The target is a SnoaL-like domain-containing protein from Actinomycetes, possibly a single domain of it, with the sequence: MTDAVTDAPTQQTAEAEVTAVVVAMYRALGDRAAFDAHLHPEITIWESDADALLHGLTALDELRDVRRERGADGPAPTSVGPEEIRADVWGDVAVVRYLLRATFPAPTADERFRVTDVLRREQTWRIVHHHAEKLA

The starting design is a 69-residue minibinder: SAYFFSPDGLPESPAQEKAVMESYRPRLAELRAKAAGKSPESSGPLTAAEKKLAARLERLLRRYDENNQ

Predicted starting complex, target first:
Amino acid sequence: MTDAVTDAPTQQTAEAEVTAVVVAMYRALGDRAAFDAHLHPEITIWESDADALLHGLTALDELRDVRRERGADGPAPTSVGPEEIRADVWGDVAVVRYLLRATFPAPTADERFRVTDVLRREQTWRIVHHHAEKLA
Amino acid sequence: SAYFFSPDGLPESPAQEKAVMESYRPRLAELRAKAAGKSPESSGPLTAAEKKLAARLERLLRRYDENNQ
């Protein structure tokens, strides 16, 4: 009980800080530089529609550029954002889990994803690993 | 699709797309300087990864410039 009180403000502050990183990142979606400011340059990514593990921002940019060249094959979402965010912090490492909801113009149904982000604090908190799985 | 990044290049605004492409110009110039032996910070030929990156940046910038002339 006393140990929890002694550490609780620092723990709650860190949990709020990493939660805010995830929220701010998705608010910046569509602005590549602003979005990527939250990513570690050596990030690894299990994306829901990619077969292989992506390594680093260079691989992410390549996928983005290939998709731009290919063009869109459906309506753009009207919003994309995290819900039900749960953060746990252990020193300079954090795990943030959430549902990611994408909404679309009618009649296209919402899409939802289970997401796990691992973050590390260096000068700031940055995502070092992202795993997303689409819900059926 | 996946939304960790813009799906299928969910349109970045024209200004944001321009910013990305303009950021590619100095990166390509650095790779070209290295390949020509004119970079003070590097020696030797481009690595395979650097050649691939240079080719991609050149292709993207050419297409962008043609579409926005």

Every binding outcome here comes from a prediction, and the structures too are computed rather than measured.

The first candidate, D8L+E12I+E17I, is predicted to weaken binding relative to the starting design. It makes three acidic binder residues hydrophobic, two in the N-terminal loop and one in helix 1. Neither design has a reliable placement on the target, so contacts cannot explain the difference.

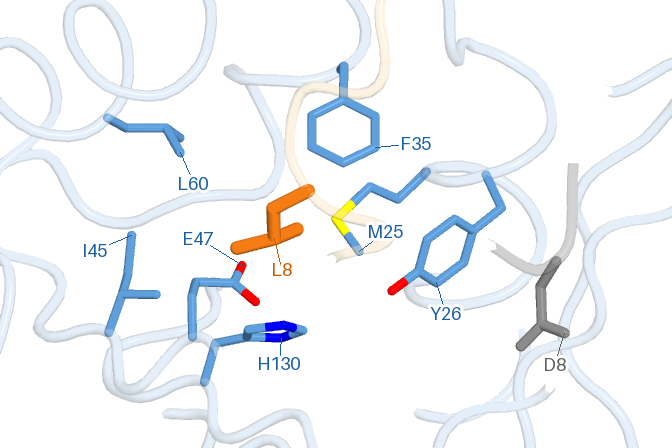
D8L is shown near target Tyr26, Phe35 and Ile45, with the old binder laid onto the new pose, the old side chain gray, the new one orange and target residues blue. These views use one predicted model apiece and draw its polar contacts as dashes; the text follows the consensus of the predictions, so the two can differ.

F4E+Q16R, also made from the starting design, weakens predicted binding. An acid replaces an aromatic ring in the binder's loop, and helix 1 gains a positive charge. The binding mode remains uncertain, and neither mutation is kept.

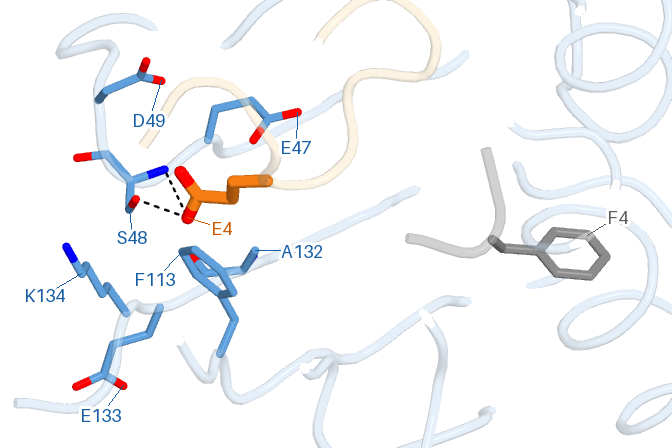
F4E is shown with target Glu47, Phe113 and Lys134, the old binder laid onto the new pose.

With L60I+R63Y, binding is again predicted to be weaker than at the start. Both mutations lie in helix 2, one moving a side-chain branch closer to the backbone and the other trading a charge for a ring. No dependable contacts are available to interpret, and the starting design stays.

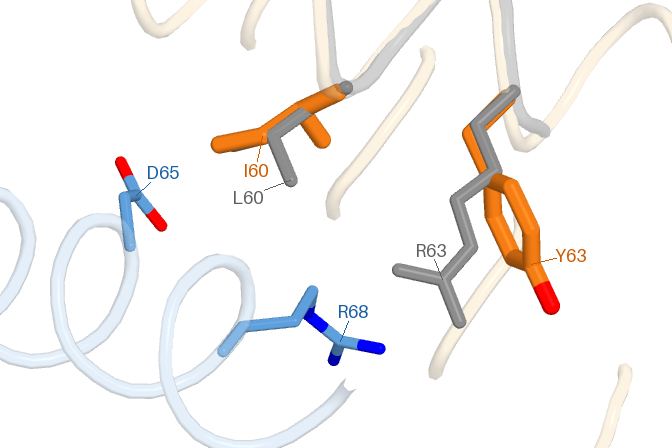
L60I+R63Y is shown with target Asp65 and Arg68, the old binder laid onto the new pose.

P11N is predicted to strengthen binding greatly, and the binder now takes a well-defined position on the target. Its new loop residue, Asn11, only grazes target Leu29 and Gly30, so direct contact explains little. Removing proline's ring may free the backbone to seat the neighbouring side chains. This candidate becomes the best design so far.

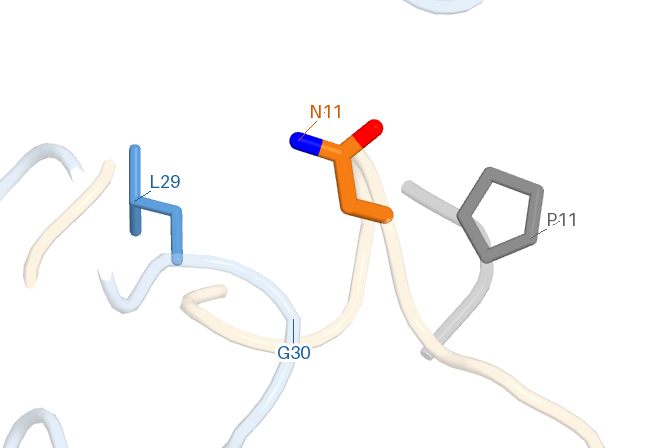
P11N is shown with target Leu29 and Gly30, the old binder laid onto the new pose.

Adding F5W+Q16L to that design sharply weakens predicted binding. Beforehand, the binder's loop residue Phe5 sits among target residues including Ile45, Leu54, Leu60 and Leu63, while its Gln16 rests against target Asp31. The candidate cannot be placed reliably and is dropped. Tryptophan may be too bulky, or leucine a poor neighbour for an acid.

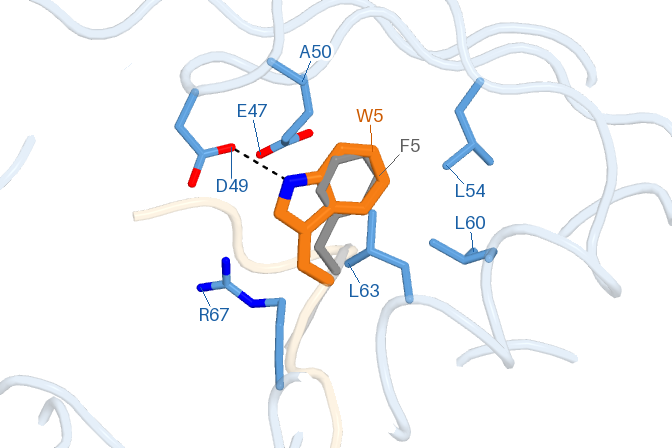
F5W is shown among target Glu47, Leu54, Leu60, Leu63 and Arg67.

The loop mutations S6D+E12Y are predicted to weaken binding greatly. In the best design so far, binder Ser6 lightly brushes target Arg67, and binder Glu12 lies against target Gly30 and forms a salt bridge with Arg68. Tyrosine cannot keep that charge pair, which may explain why the pose becomes uncertain, although the new aspartate could also contribute.

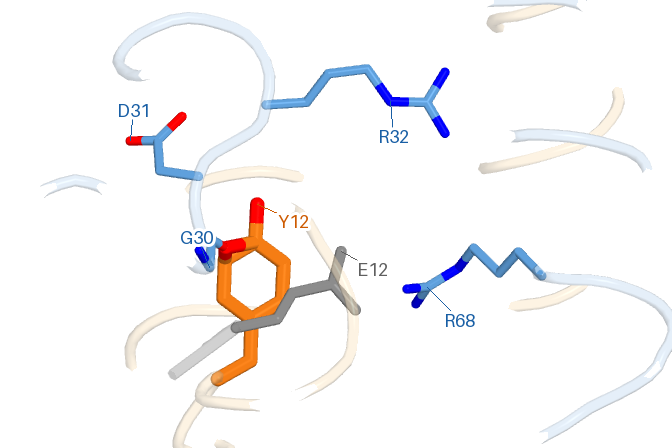
E12Y is shown with target Gly30, Asp31, Arg32 and Arg68.

R59Y alone makes predicted binding much weaker. Binder Arg59, in helix 2, forms a salt bridge with target Glu69, and with tyrosine there the complex is no longer well defined. This acidic spot on the target helix appears to prefer a long, positively charged partner to a neutral ring.

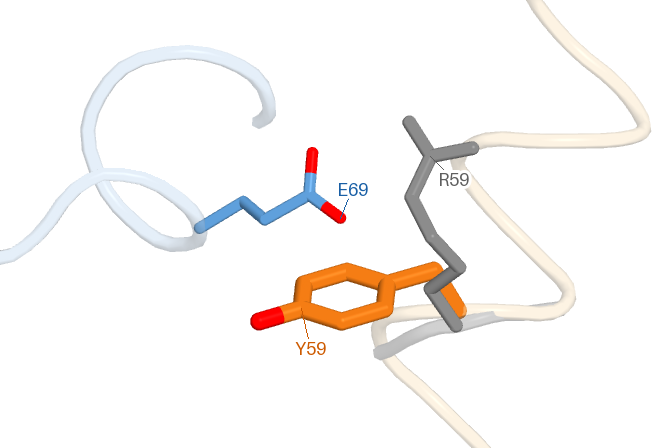
R59Y is shown beside target Glu69, the candidate laid onto the earlier design's pose.

F4S+L10F is predicted to strengthen binding, and both loop mutations are carried forward. Binder Phe4 gives up a largely hydrophobic site that includes target Met25, Tyr26, Phe35 and Ile45. In its place, Ser4 hydrogen-bonds to target Glu47, makes a backbone hydrogen bond to Tyr26 and touches Phe113. Binder Phe10 keeps leucine's contacts with target Leu29, Pro77, Ser79 and Val80, adding Thr78 and a backbone-to-backbone hydrogen bond with Gly30. Binder Ser1, Ala2 and Phe5 also gain backbone hydrogen bonds to target Asp73, Glu111 and Glu47, respectively. The ring at position 10 may fill its site better, but the two effects cannot be separated.

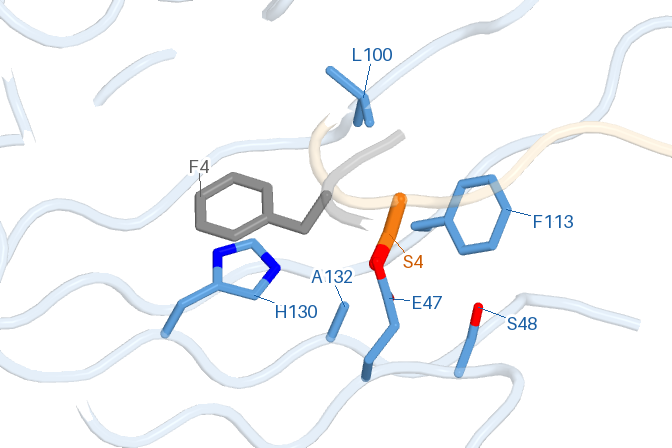
F4S is shown with target Glu47, Phe113 and His130, the old binder laid onto the new pose.

For E12K+R27V+R59H, the prediction is much weaker binding. The binder loses salt bridges from Glu12 to target Arg68, from Arg27 in helix 1 to target Asp65, and from Arg59 to target Glu69. In a shifted pose, Lys12 only skims target Ala76 and Pro77, His59 barely reaches target Asp61, and Val27 has no stable partner. The binder's loop loses some contacts and gains others, such as Pro7 against target Phe35, which apparently do not make up for the charge pairs.

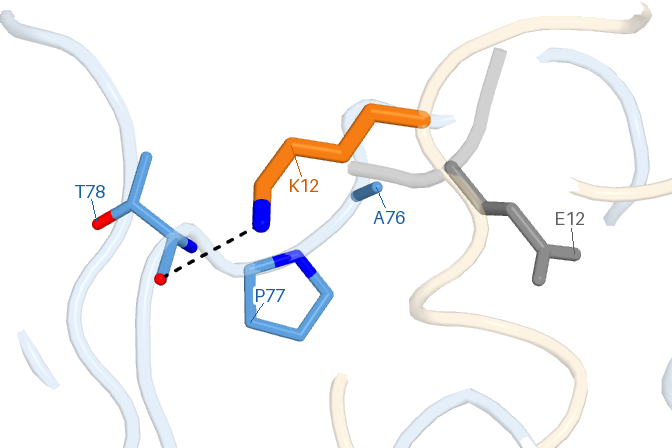
E12K is shown with target Ala76, Pro77 and Thr78, the old binder laid onto the new pose.

L60E is predicted to weaken binding severely. Binder Leu60, in helix 2, lies against target Asp65, Arg68 and Glu69, whereas the candidate has no trustworthy placement. Leucine probably covers the nonpolar parts of these side chains, and glutamate would bring a negative charge close to two acids.

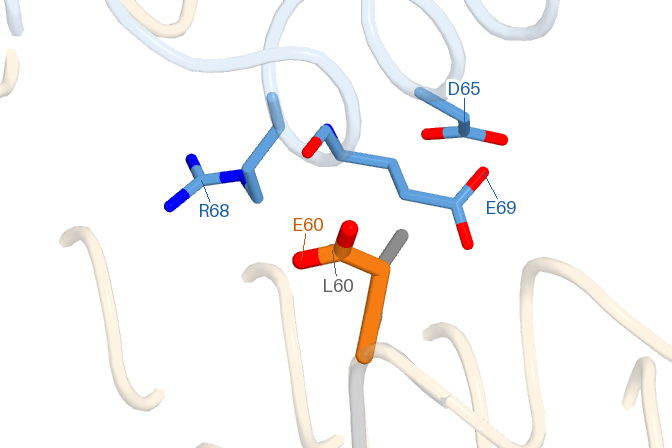
L60E is shown with target Asp65, Arg68 and Glu69, the candidate laid onto the earlier design's pose.

F10L+R27Y+R56Q weakens predicted binding by a wide margin and leaves the pose unresolved. It removes the binder's ring beside target Leu29 and Val80, along with Arg27's salt bridge to target Asp65. It also neutralizes binder Arg56, a helix 2 residue that lies along target Asp65 and Val66 and pairs with Glu69. Any of these losses could be responsible.

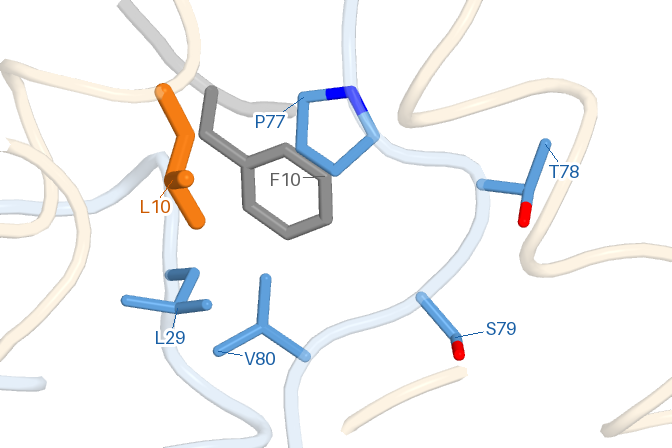
F10L is shown with target Leu29, Pro77, Thr78, Ser79 and Val80.

S4F+P26A strengthens predicted binding and becomes the best design so far. The restored binder Phe4 trades serine's hydrogen bonds for packing against target Tyr26 and His130. Position 26, in the binder's helix 1, has no lasting target contact before or after, though alanine generally suits a helix better than proline. Binder Tyr24 gains a hydrogen bond to target Arg32 and contact with Arg68, while binder Ser1 and Ala2 lose their backbone hydrogen bonds. The gain may come from aromatic packing, a steadier helix or both, and it cautions against crediting serine for the earlier improvement.

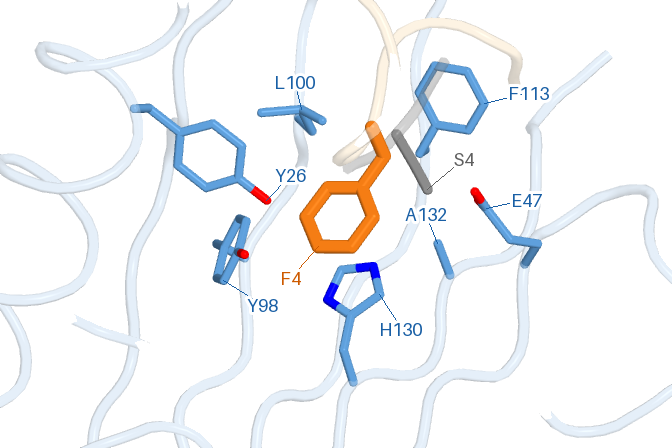
S4F is shown with target Tyr26, Glu47, Phe113 and His130.

Y24Q+S42G+L53A is predicted to strengthen binding, and all three mutations are kept. In helix 1, binder Gln24 retains tyrosine's hydrogen bond to target Asp65 but not its contacts with Arg32 and Arg68. The binder's loop position 42 remains without a steady partner, and its Ala53, in helix 2, newly grazes target Glu62. These local changes do not readily explain the gain, which may instead reflect a resettled N-terminal loop. There, Tyr3 now meets target Arg67, Phe4 leaves target His130 and meets Phe113, Ser6 hydrogen-bonds to target Arg64, and Phe5 loses target Leu60.

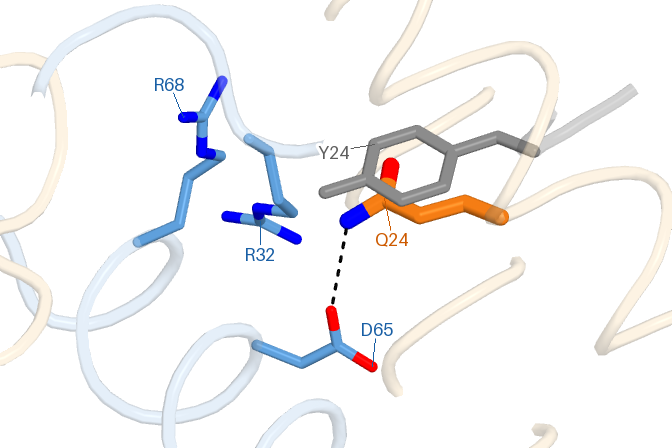
Y24Q is shown with target Arg32, Asp65 and Arg68.

On its own, E12K is predicted to weaken binding greatly. The salt bridge from binder Glu12 to target Arg68 is lost, and no reliable pose remains. Lysine would set one positive charge against another, and this single mutation supports the inference that the loop needs an acid here.

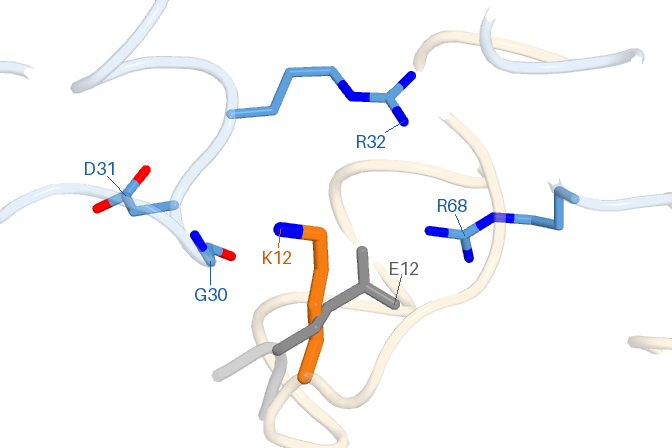
E12K is shown with target Asp31, Arg32 and Arg68, the candidate laid onto the earlier design's pose.

Predicted binding weakens steeply with F10G+R27W, and the binder's placement becomes uncertain. Glycine removes the side chain that covers target Leu29 and Pro77 through Val80, and probably loosens the loop. Tryptophan replaces binder Arg27, which touches target Asp61 and pairs with Asp65. The cost of each mutation alone is unknown.

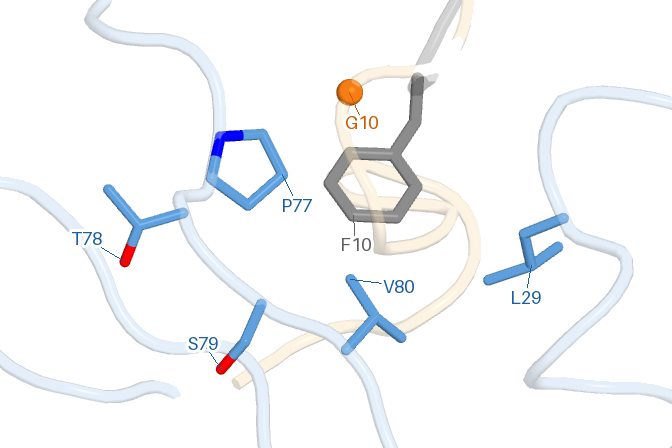
F10G is shown with target Leu29 and Pro77 through Val80, the candidate laid onto the earlier design's pose.

E12V+R56M is also predicted to weaken binding greatly, with no clear binding mode. Both mutations remove a binder charge, one paired with target Arg68 and the other with target Glu69. Methionine could mimic the nonpolar stem of arginine against target Val66, but neither new side chain can form a salt bridge.

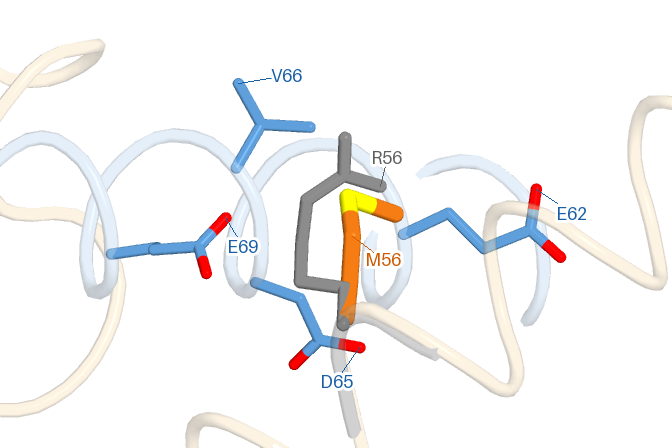
R56M is shown with target Asp65, Val66 and Glu69, the candidate laid onto the earlier design's pose.

With S6V+E17L, predicted binding is far weaker and the pose is in doubt. In the best design so far, binder Ser6 sits against target Phe35 and hydrogen-bonds to Arg64, while binder Glu17 has only marginal contact with target Arg68. Valine adds bulk and lacks the hydroxyl, a plausible cause, though losing an acid near that arginine may also matter.

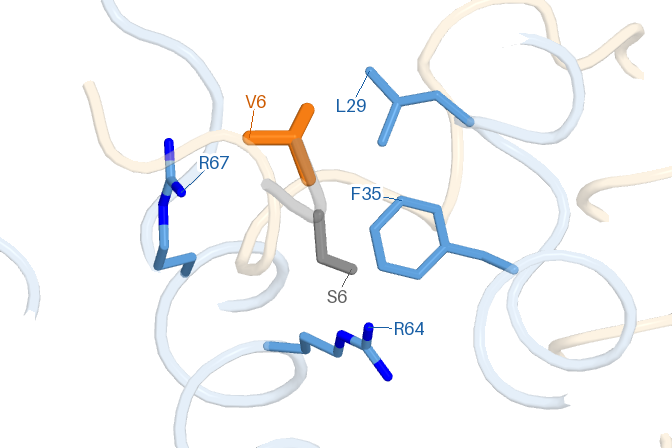
S6V is shown with target Leu29, Phe35, Arg64 and Arg67.

F4S+D8F is predicted to weaken binding sharply, leaving no dependable placement. By this stage binder Phe4 nestles among target Pro77, Val80, Leu100, Ala102, Phe104 and Phe113, and binder Asp8 lies against target Arg67 and forms a salt bridge with Arg68. Because F4S is part of an earlier improvement, the loss may reflect the ring's different surroundings now, the removal of Asp8, or both.

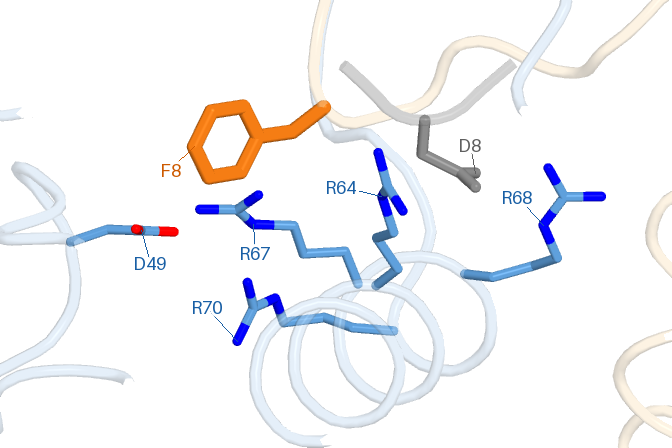
D8F is shown with target Arg64, Arg67 and Arg68, the candidate laid onto the earlier design's pose.

F10L+N11D greatly weakens predicted binding, and its contacts cannot be assigned with confidence. It shrinks the binder's side chain at target Leu29 and Val80, and puts a charge where binder Asn11 brushes target Leu29 and Gly30. Leucine at position 10 supports a defined pose in the P11N candidate, so the missing ring may not be the whole explanation.

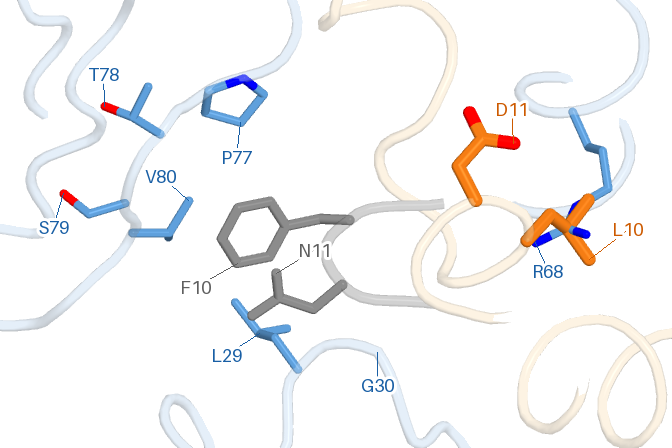
F10L+N11D is shown with target Leu29, Gly30, Pro77 and Val80, the candidate laid onto the earlier design's pose.

The best design overall carries L10F+P11N+Y24Q+P26A+S42G+L53A, with position 4 back at its original phenylalanine. It has a confidently modelled interface and is predicted to bind far more strongly than the starting design. Its sequence is: SAYFFSPDGFNESPAQEKAVMESQRARLAELRAKAAGKSPEGSGPLTAAEKKAAARLERLLRRYDENNQ

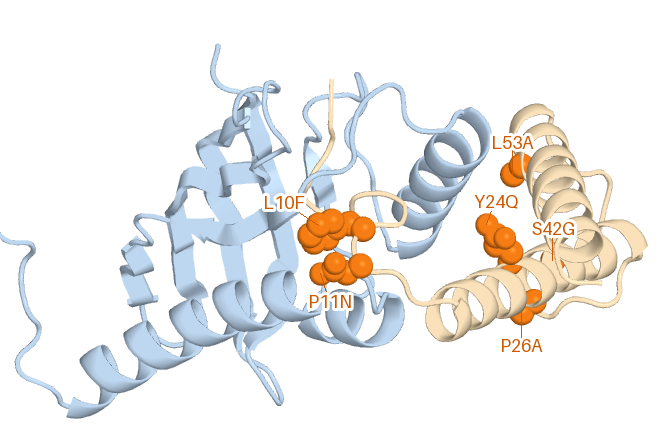
The whole final complex is shown with the target pale blue, the binder pale orange and the side chains that differ from the start as orange spheres.

Against this target, the predictions favor a binder loop that presents aromatic side chains to hydrophobic surfaces. Binder Phe4 occupies the site around target Leu100, Phe104 and Phe113, binder Phe5 the site around target Met25, Phe35 and Ile45, and binder Phe10 the patch of target Leu29 and Pro77 through Val80. A small hydrogen-bonding residue at binder position 6 appears to suit target Arg64. Asparagine in place of proline at position 11 is the only gain traceable to a single mutation, probably through loop shape.

Along the charged target helix, the predictions favor complementary charges: binder acids at positions 8 and 12 for target Arg68, arginine at 27 for target Asp65, and arginines at 56 and 59 for target Glu69. Binder Gln24 adds a hydrogen bond, and binder Leu60 adds nonpolar packing among these charges. The clearest things to avoid, each tested alone, are lysine at binder position 12, tyrosine at 59 and glutamate at 60. Less directly, the combined mutations argue against shrinking Phe10, enlarging Phe5, replacing Ser6 or neutralizing the binder's other salt-bridging residues.